The target was an ArnR1-like winged helix-turn-helix domain-containing protein from Nitrososphaerota, possibly a single domain of it, and the binder was an antibody Fv.

Target sequence: MKYRSRTDITAQILEAANGGCTKAKIMYRTFLSYVQLRHYFVLLVEKDLLEYDGATQTYKTTDKGHRFIQAYNQIGGFIAARQERRGQQYQRAFKTR

Starting Fv: VH: QVQLQQSGADLVRPGASVKLSCTASGFDIIYDVLHWVKQRPEQGLEWIGRIDASDNSTKYAPKFQDKATLTADTSSNTAYLQLSSLTSEDTAVYYCGRMVLEESWGQGTTLTVSS VL: DIVMTQSQKLMSTSVGDRVSITCKASQIFPDGLAWYQQKPGQSPKPLIYLIDERFTGVPDRFTGSGSGTDFTLTINNVQSDDLADYFCLQLVRTRSTFGAGTKLELK

Computed backbone of the complex, before any changes:
Amino acid sequence: MKYRSRTDITAQILEAANGGCTKAKIMYRTFLSYVQLRHYFVLLVEKDLLEYDGATQTYKTTDKGHRFIQAYNQIGGFIAARQERRGQQYQRAFKTR
Amino acid sequence: QVQLQQSGADLVRPGASVKLSCTASGFDIIYDVLHWVKQRPEQGLEWIGRIDASDNSTKYAPKFQDKATLTADTSSNTAYLQLSSLTSEDTAVYYCGRMVLEESWGQGTTLTVSS
Amino acid sequence: DIVMTQSQKLMSTSVGDRVSITCKASQIFPDGLAWYQQKPGQSPKPLIYLIDERFTGVPDRFTGSGSGTDFTLTINNVQSDDLADYFCLQLVRTRSTFGAGTKLELK
């Protein structure tokens, strides 16, 4: 994946932080630089998509953050269906249910 | 030019309520989170709370949970701070602003609560 | 909530000095510490965010540092224009909190 939108990166951070995750592990899972991640954390906390827990020193995706992920995946489903139409005849021949 | 214009100074009696306004120009508040800050005379800054105008979700400092109500009207591009059951402790300057990445602040509204 | 403590309420200095203003958090946090400057009759002005990143237009004699619970704003070569109140602010939690402030004045 050569390019990621802000929405893509946000979804990846929120997915990595589901159930609570350390900053270092989120950085590893999302392939973000230290500087990029710091800026996303402040933004996502302000939007109430992510929350910090000082007792565990972890970031956790909020209920609003989970709703963001659900909406993001729904949009991604539309894109996947569009790409399947591009190879529709070939791909239907190999699909099983 | 980005600007946050706050309502003018107000003098109110104890026990009353007041609604302070903060109108944005140069940006649409629906894309932003607006924060409110209190400053008593010769004292420091206290964070009151913030509102996300996109969904009207709010967060408040515990001290202000039963004192302040934040609302936003995206059609008029205006955020509001309502203060209830006013006492002399509410005499202060109130600022609205953006705090994360896009920094801008209103000029402040002076509220005087006097018997 | 995270309590931000600025133990020095008033600091006296002279033009050209180096001054360090401290801020202590009640919990360890990695980032999300900002510094604000306020002059009499003016709105707060941001100086530093994310512990050590200067806002546009802030002179490089202002530096931020720290980690864990201990954070510092350092002003090198203090100018008369730097005489103001200075506040730390945490942005790590949705409920932000300010320190009580430190007033910098001339001796």

The site ran along a helical stretch from Y34 to K47, through D48 and into the strands and loop bearing Y52, G54, Q57 and Y59, with K23 and K64 on other helices. Binder residues are marked VH or VL and numbered sequentially along each chain; unmarked residues are the target's. All structures and binding outcomes were computed, and nothing was measured. Each step was compared with the parent, the best design up to that point.

Step 1 changed V to I at position 92 of VL, where the valine packed on Y52. Predicted affinity came out level. The isoleucine also reached Y59, but VL P30 and VL D31 lost their contacts with K23, perhaps cancelling the benefit. The parent was kept.

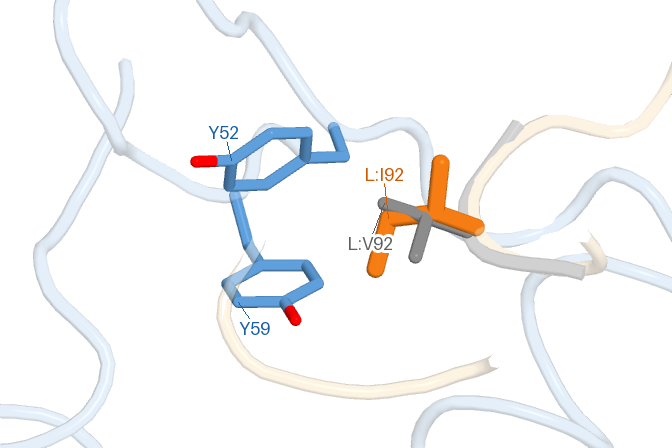
V to I at VL position 92 beside Y52 and Y59, with the old side chain gray, the new one orange and target residues blue. Each close-up shows one of several predicted models, with close polar atoms joined by dashes; the text goes by what most predictions agree on, which may be fewer bonds.

Step 2 made two VL mutations, L to F at position 50 and V to G at position 92. The leucine had lain against R38, H39 and V42, its backbone hydrogen bonded to R38, and the valine against Y52. With these introduced, predicted affinity fell, and the parent stayed. The phenylalanine kept the packing without the hydrogen bond, while the glycine only grazed V45 and Y52. Either loss could have been responsible.

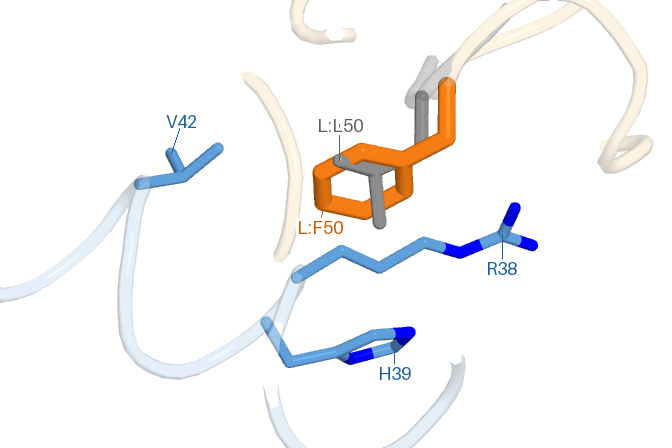
L to F at VL position 50, with R38, H39 and V42.

Step 3 changed Q to D at position 27 and Y to N at position 49 of VL, residues that only brushed G54 and H39, respectively. The pair was expected to leave affinity intact and was not adopted. The aspartate remained marginal and the asparagine made no lasting contact, so probably little had been at stake.

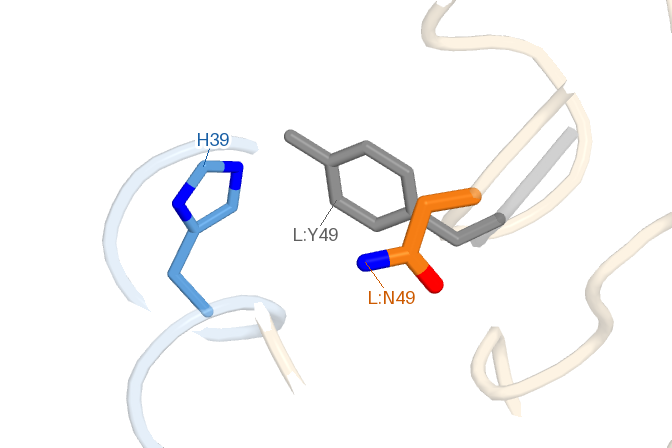
Y to N at VL position 49, with H39.

Step 4 changed D to K at position 52 and T to V at position 94 of VL. The aspartate had formed a salt bridge with R38, and the threonine a hydrogen bond to the V45 backbone. The modelled grip was no tighter or looser, and the parent stayed. Both bonds disappeared, suggesting neither was essential, perhaps because other acidic VL residues also served R38.

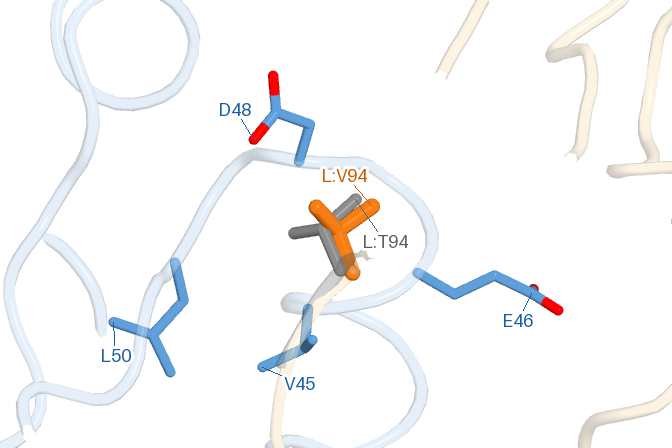
T to V at VL position 94, with target V45, E46, D48 and L50.

Step 5 combined H to R at position 35 of VH, which had hydrogen bonded to E46, with L to E at position 50 of VL, which had packed on R38, H39 and V42. The variant showed a large predicted loss and was dropped. It could not be placed reliably on the target. The new charges looked complementary to E46 and R38, but may have been difficult to accommodate in a close-fitting interface.

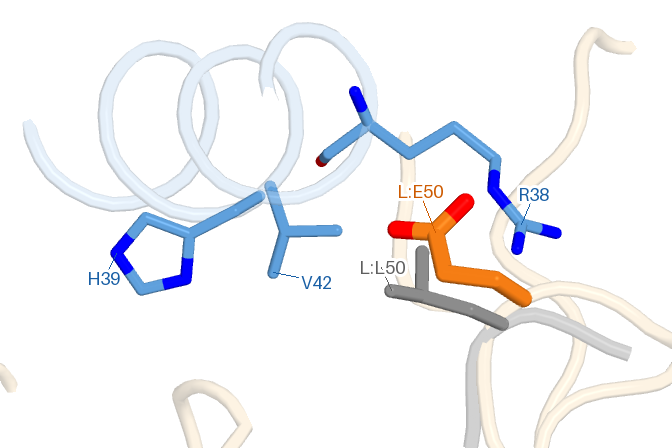
L to E at VL position 50, with R38, H39 and V42.

Step 6 changed R to Q at position 93 of VL, where the arginine hydrogen bonded to the Y52 backbone. Computed affinity rose, and the variant became the parent. The glutamine only skimmed V45, and VL E53 gained packing on R38. These contacts hardly explained the gain, although shedding a positive charge may have suited a site bearing several basic residues.

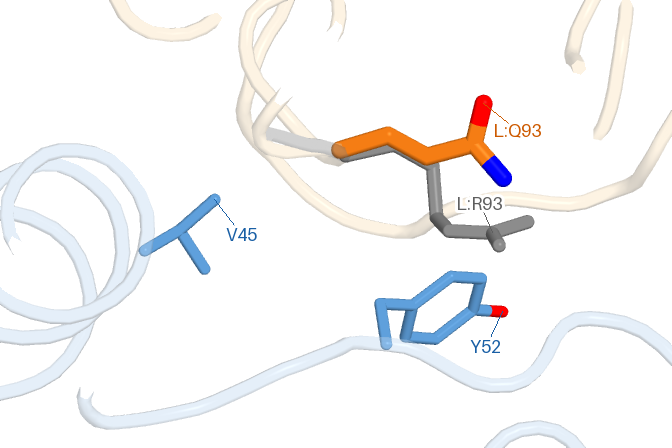
R to Q at VL position 93, with V45 and Y52.

Step 7 tried V to I at position 92 of VL on the new parent, where the valine still rested on Y52. The mutation was expected to leave affinity unchanged and was not kept. Isoleucine again added Y59, suggesting room for an extra methyl group but little reward from it alone.

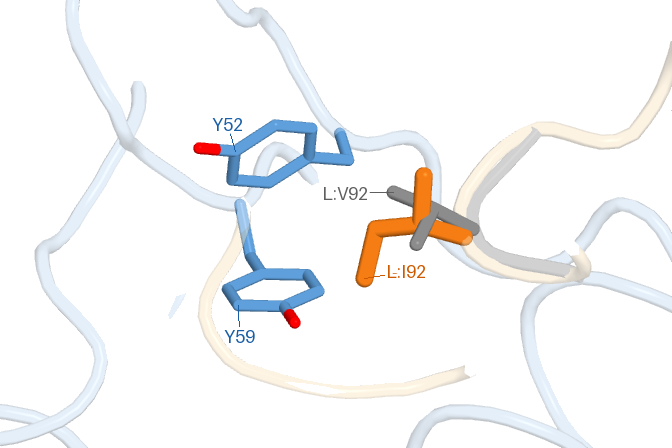
V to I at VL position 92, with Y52 and Y59.

Step 8 changed L to Q at position 50 of VL, the leucine on R38, H39 and V42. The predicted grip was about as tight as before, so the parent stood. Glutamine retained its contacts with R38 and added a hydrogen bond to that residue's backbone, but left H39 and V42. The polar gain plausibly balanced the lost packing.

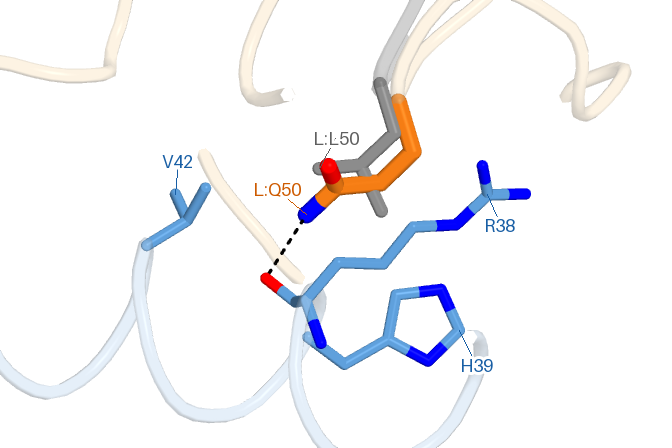
L to Q at VL position 50, with R38, H39 and V42.

Step 9 combined L to G at position 101 of VH with P to E at position 30 and L to Q at position 50 of VL. Both leucines had touched H39 and V42, the VL one also R38, and the proline had packed on K23, Y52 and Y59. The result was a predicted gain, and all three were carried forward. VL E30 formed a salt bridge with K23 and a backbone hydrogen bond to Y34. VL Q50 bonded to R38 and packed on H39, while VH G101 had no stable contact. The new charge pair was a plausible contributor, but its effect was not isolated.

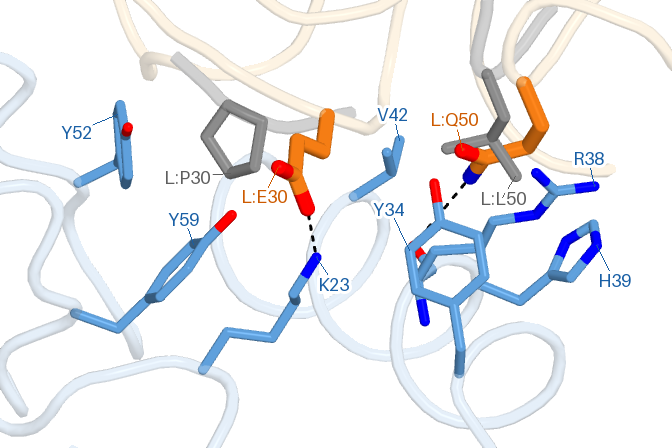
L to Q at VL position 50 and P to E at VL position 30, with K23, Y34, R38, H39, V42, Y52 and Y59.

Step 10 changed R to Y at position 50 and V to A at position 100 of VH, plus E to Y at position 30 of VL. The arginine had bonded to the E46 backbone, the valine had packed on V42 and E46, and the glutamate had engaged K23 and Y34. Predicted affinity fell sharply, and the parent was retained. No dependable pose emerged, possibly because separate anchors were disturbed at once.

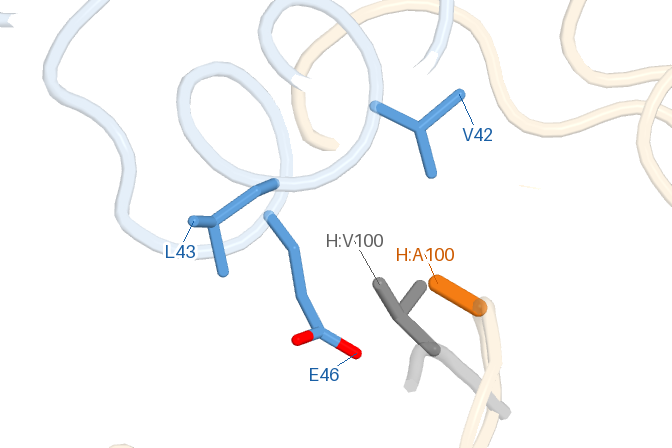
V to A at VH position 100, with V42, L43 and E46, the variant laid onto the parent's pose.

Step 11 changed S to T at position 54 and D to L at position 55 of VH, plus F to H at position 29 of VL. The serine had grazed K47, the aspartate had paired with K64, and the phenylalanine had packed on Y52. The set was expected to lower affinity greatly and was discarded. Leucine touched K64 but could not balance its charge, and neither threonine nor histidine held a contact. VL Q27 and VL I28 also lost hydrogen bonds to G54 and Y52, so both ends of the interface appeared to weaken.

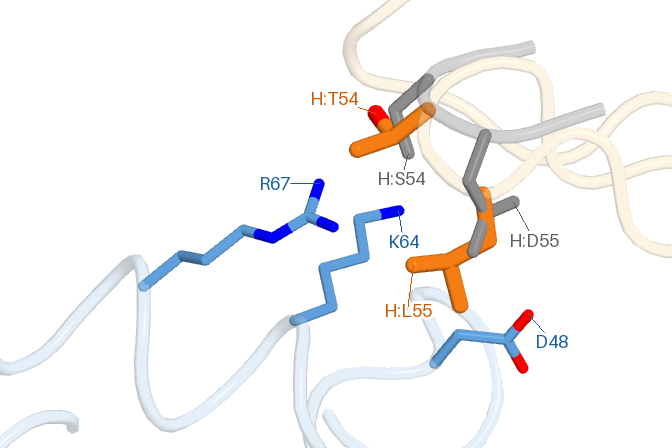
D to L at VH position 55 and S to T at VH position 54, with D48, K64 and R67, the parent laid onto the new pose.

Step 12 changed D to G at position 31 and V to I at position 92 of VL. The aspartate had packed on R38 and hydrogen bonded to Y59, and the valine had touched Y52. The modelled grip was tighter, and this became the parent. Glycine only brushed Y34 and R38, while isoleucine covered Y52 and Y59. Since the isoleucine alone had been neutral on earlier parents, the glycine or the combination may have mattered, perhaps by relaxing the loop or freeing Y59 for packing.

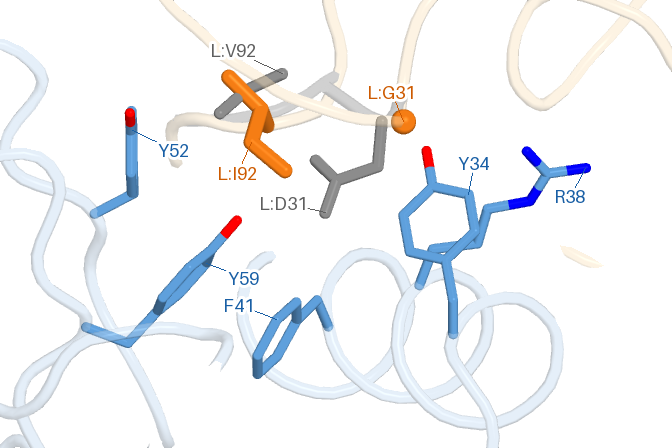
D to G at VL position 31 and V to I at VL position 92, with Y34, R38, F41, Y52 and Y59.

Step 13 made three VL mutations: E to V at position 30, I to L at position 51 and T to K at position 94. The glutamate had paired with K23 and packed on Y34; the isoleucine lay loosely by Y34, and the threonine by target V45, D48 and L50. The variant gave a large predicted loss and was rejected. Valine settled on F41 and Y59, leucine grazed R38, and lysine found no steady partner. The new packing apparently could not replace the K23 salt bridge and the neighbouring loop residues' lost bonds to G54 and Y52.

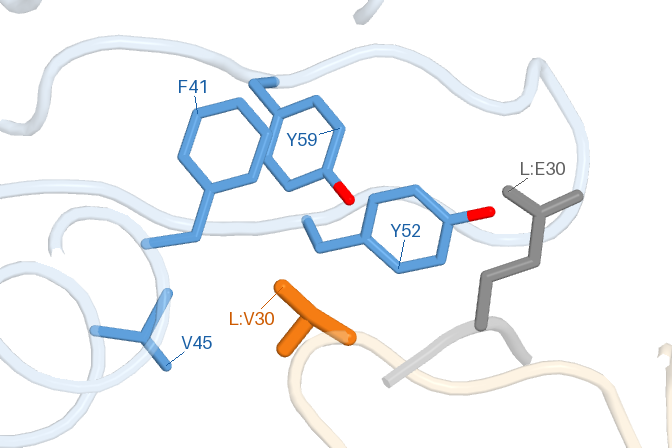
E to V at VL position 30, with F41, V45, Y52 and Y59, the parent laid onto the new pose.

Step 14 changed D to Q at position 52 and V to N at position 100 of VH, plus Q to T at position 27 of VL. The aspartate had bridged K47 and K64, the valine had packed on V42 and E46, and the glutamine had packed on G54 and bonded to its backbone. Computed affinity fell, and the parent stayed. Threonine preserved the G54 contacts, but VH Q52 offered only a hydrogen bond to K64, and VH N100 scarcely reached E46. The lost charge pairing and nonpolar packing were the likelier causes.

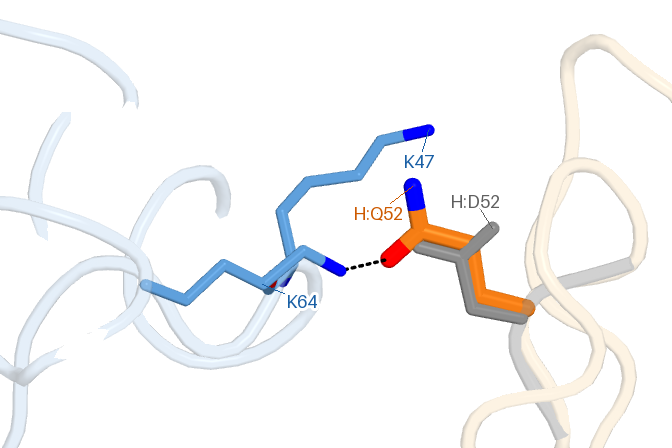
D to Q at VH position 52, with K47 and K64.

Step 15 changed E to D at position 30 and D to E at position 52 of VL, acids paired with K23 and R38, respectively. The swap was expected to preserve affinity and was not adopted. Both salt bridges survived, and VL D30 also bonded to R38 and Y34, while VL E53 lost its bridge to R38. Either length of acid seemed to fit.

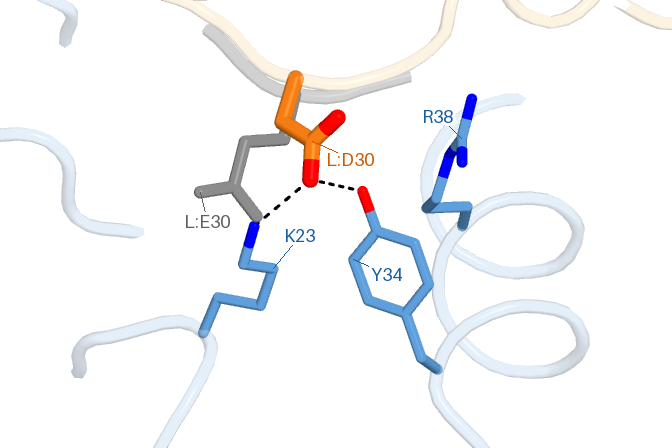
E to D at VL position 30, with K23, Y34 and R38.

Step 16 changed I to Y at position 28 of VL, which packed on Q57 and bonded through its backbone to Y52. The predicted grip was unchanged, and the parent remained. Tyrosine made the same contacts, probably because the hydrogen bond did not depend on the side chain.

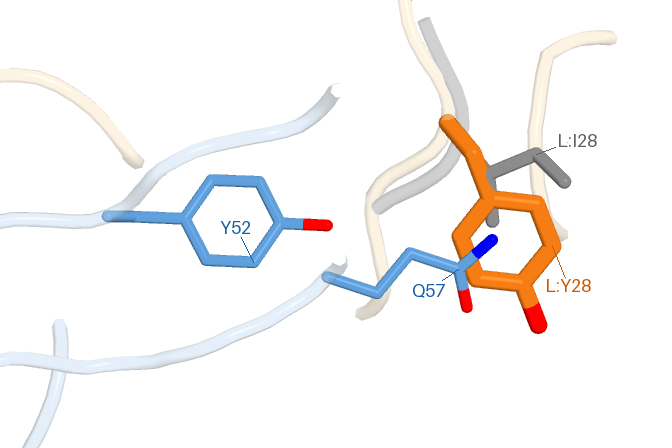
I to Y at VL position 28, with Y52 and Q57.

The best design came from step 12, with a confidently modelled interface and a predicted affinity far above the start. It carried VH G101 and VL E30, G31, Q50, I92 and Q93, the last of which bonded to the Y52 backbone in the final model.

Final Fv: VH: QVQLQQSGADLVRPGASVKLSCTASGFDIIYDVLHWVKQRPEQGLEWIGRIDASDNSTKYAPKFQDKATLTADTSSNTAYLQLSSLTSEDTAVYYCGRMVGEESWGQGTTLTVSS VL: DIVMTQSQKLMSTSVGDRVSITCKASQIFEGGLAWYQQKPGQSPKPLIYQIDERFTGVPDRFTGSGSGTDFTLTINNVQSDDLADYFCLQLIQTRSTFGAGTKLELK

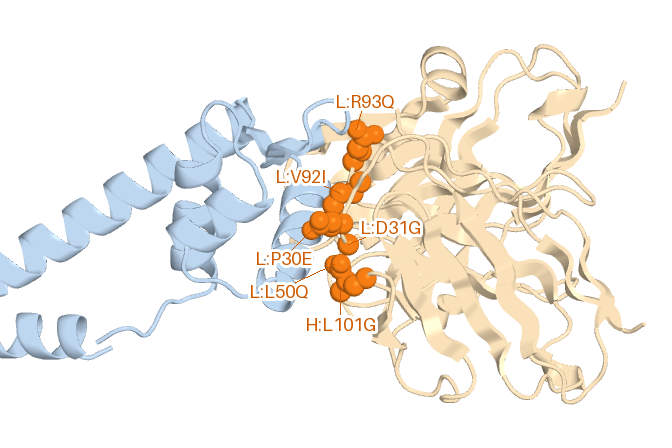
The whole final complex, with the target pale blue, the binder pale orange and side chains that differ from the start as orange spheres.

Overall, the predictions favored acids facing the target's lysines: VH D52 and D55 at K47 and K64, and E or D at VL position 30 for K23. They favored keeping VH H35 and VH R50 as hydrogen-bond partners for E46, and a nonpolar VH V100 on V42. Around Y52 and Y59, the preferred set was an aromatic VL F29, an aliphatic residue at VL position 92 and a backbone bond from VL position 28. Neutral glutamine outperformed arginine at VL position 93, and R38 and H39 accepted leucine or glutamine at VL position 50, with acidic neighbours nearby. The changes to avoid were removing the lysine-facing acids, stripping the packing from V42 or Y52, and putting charges at VH position 35 and VL position 50, though each was tested only alongside other mutations.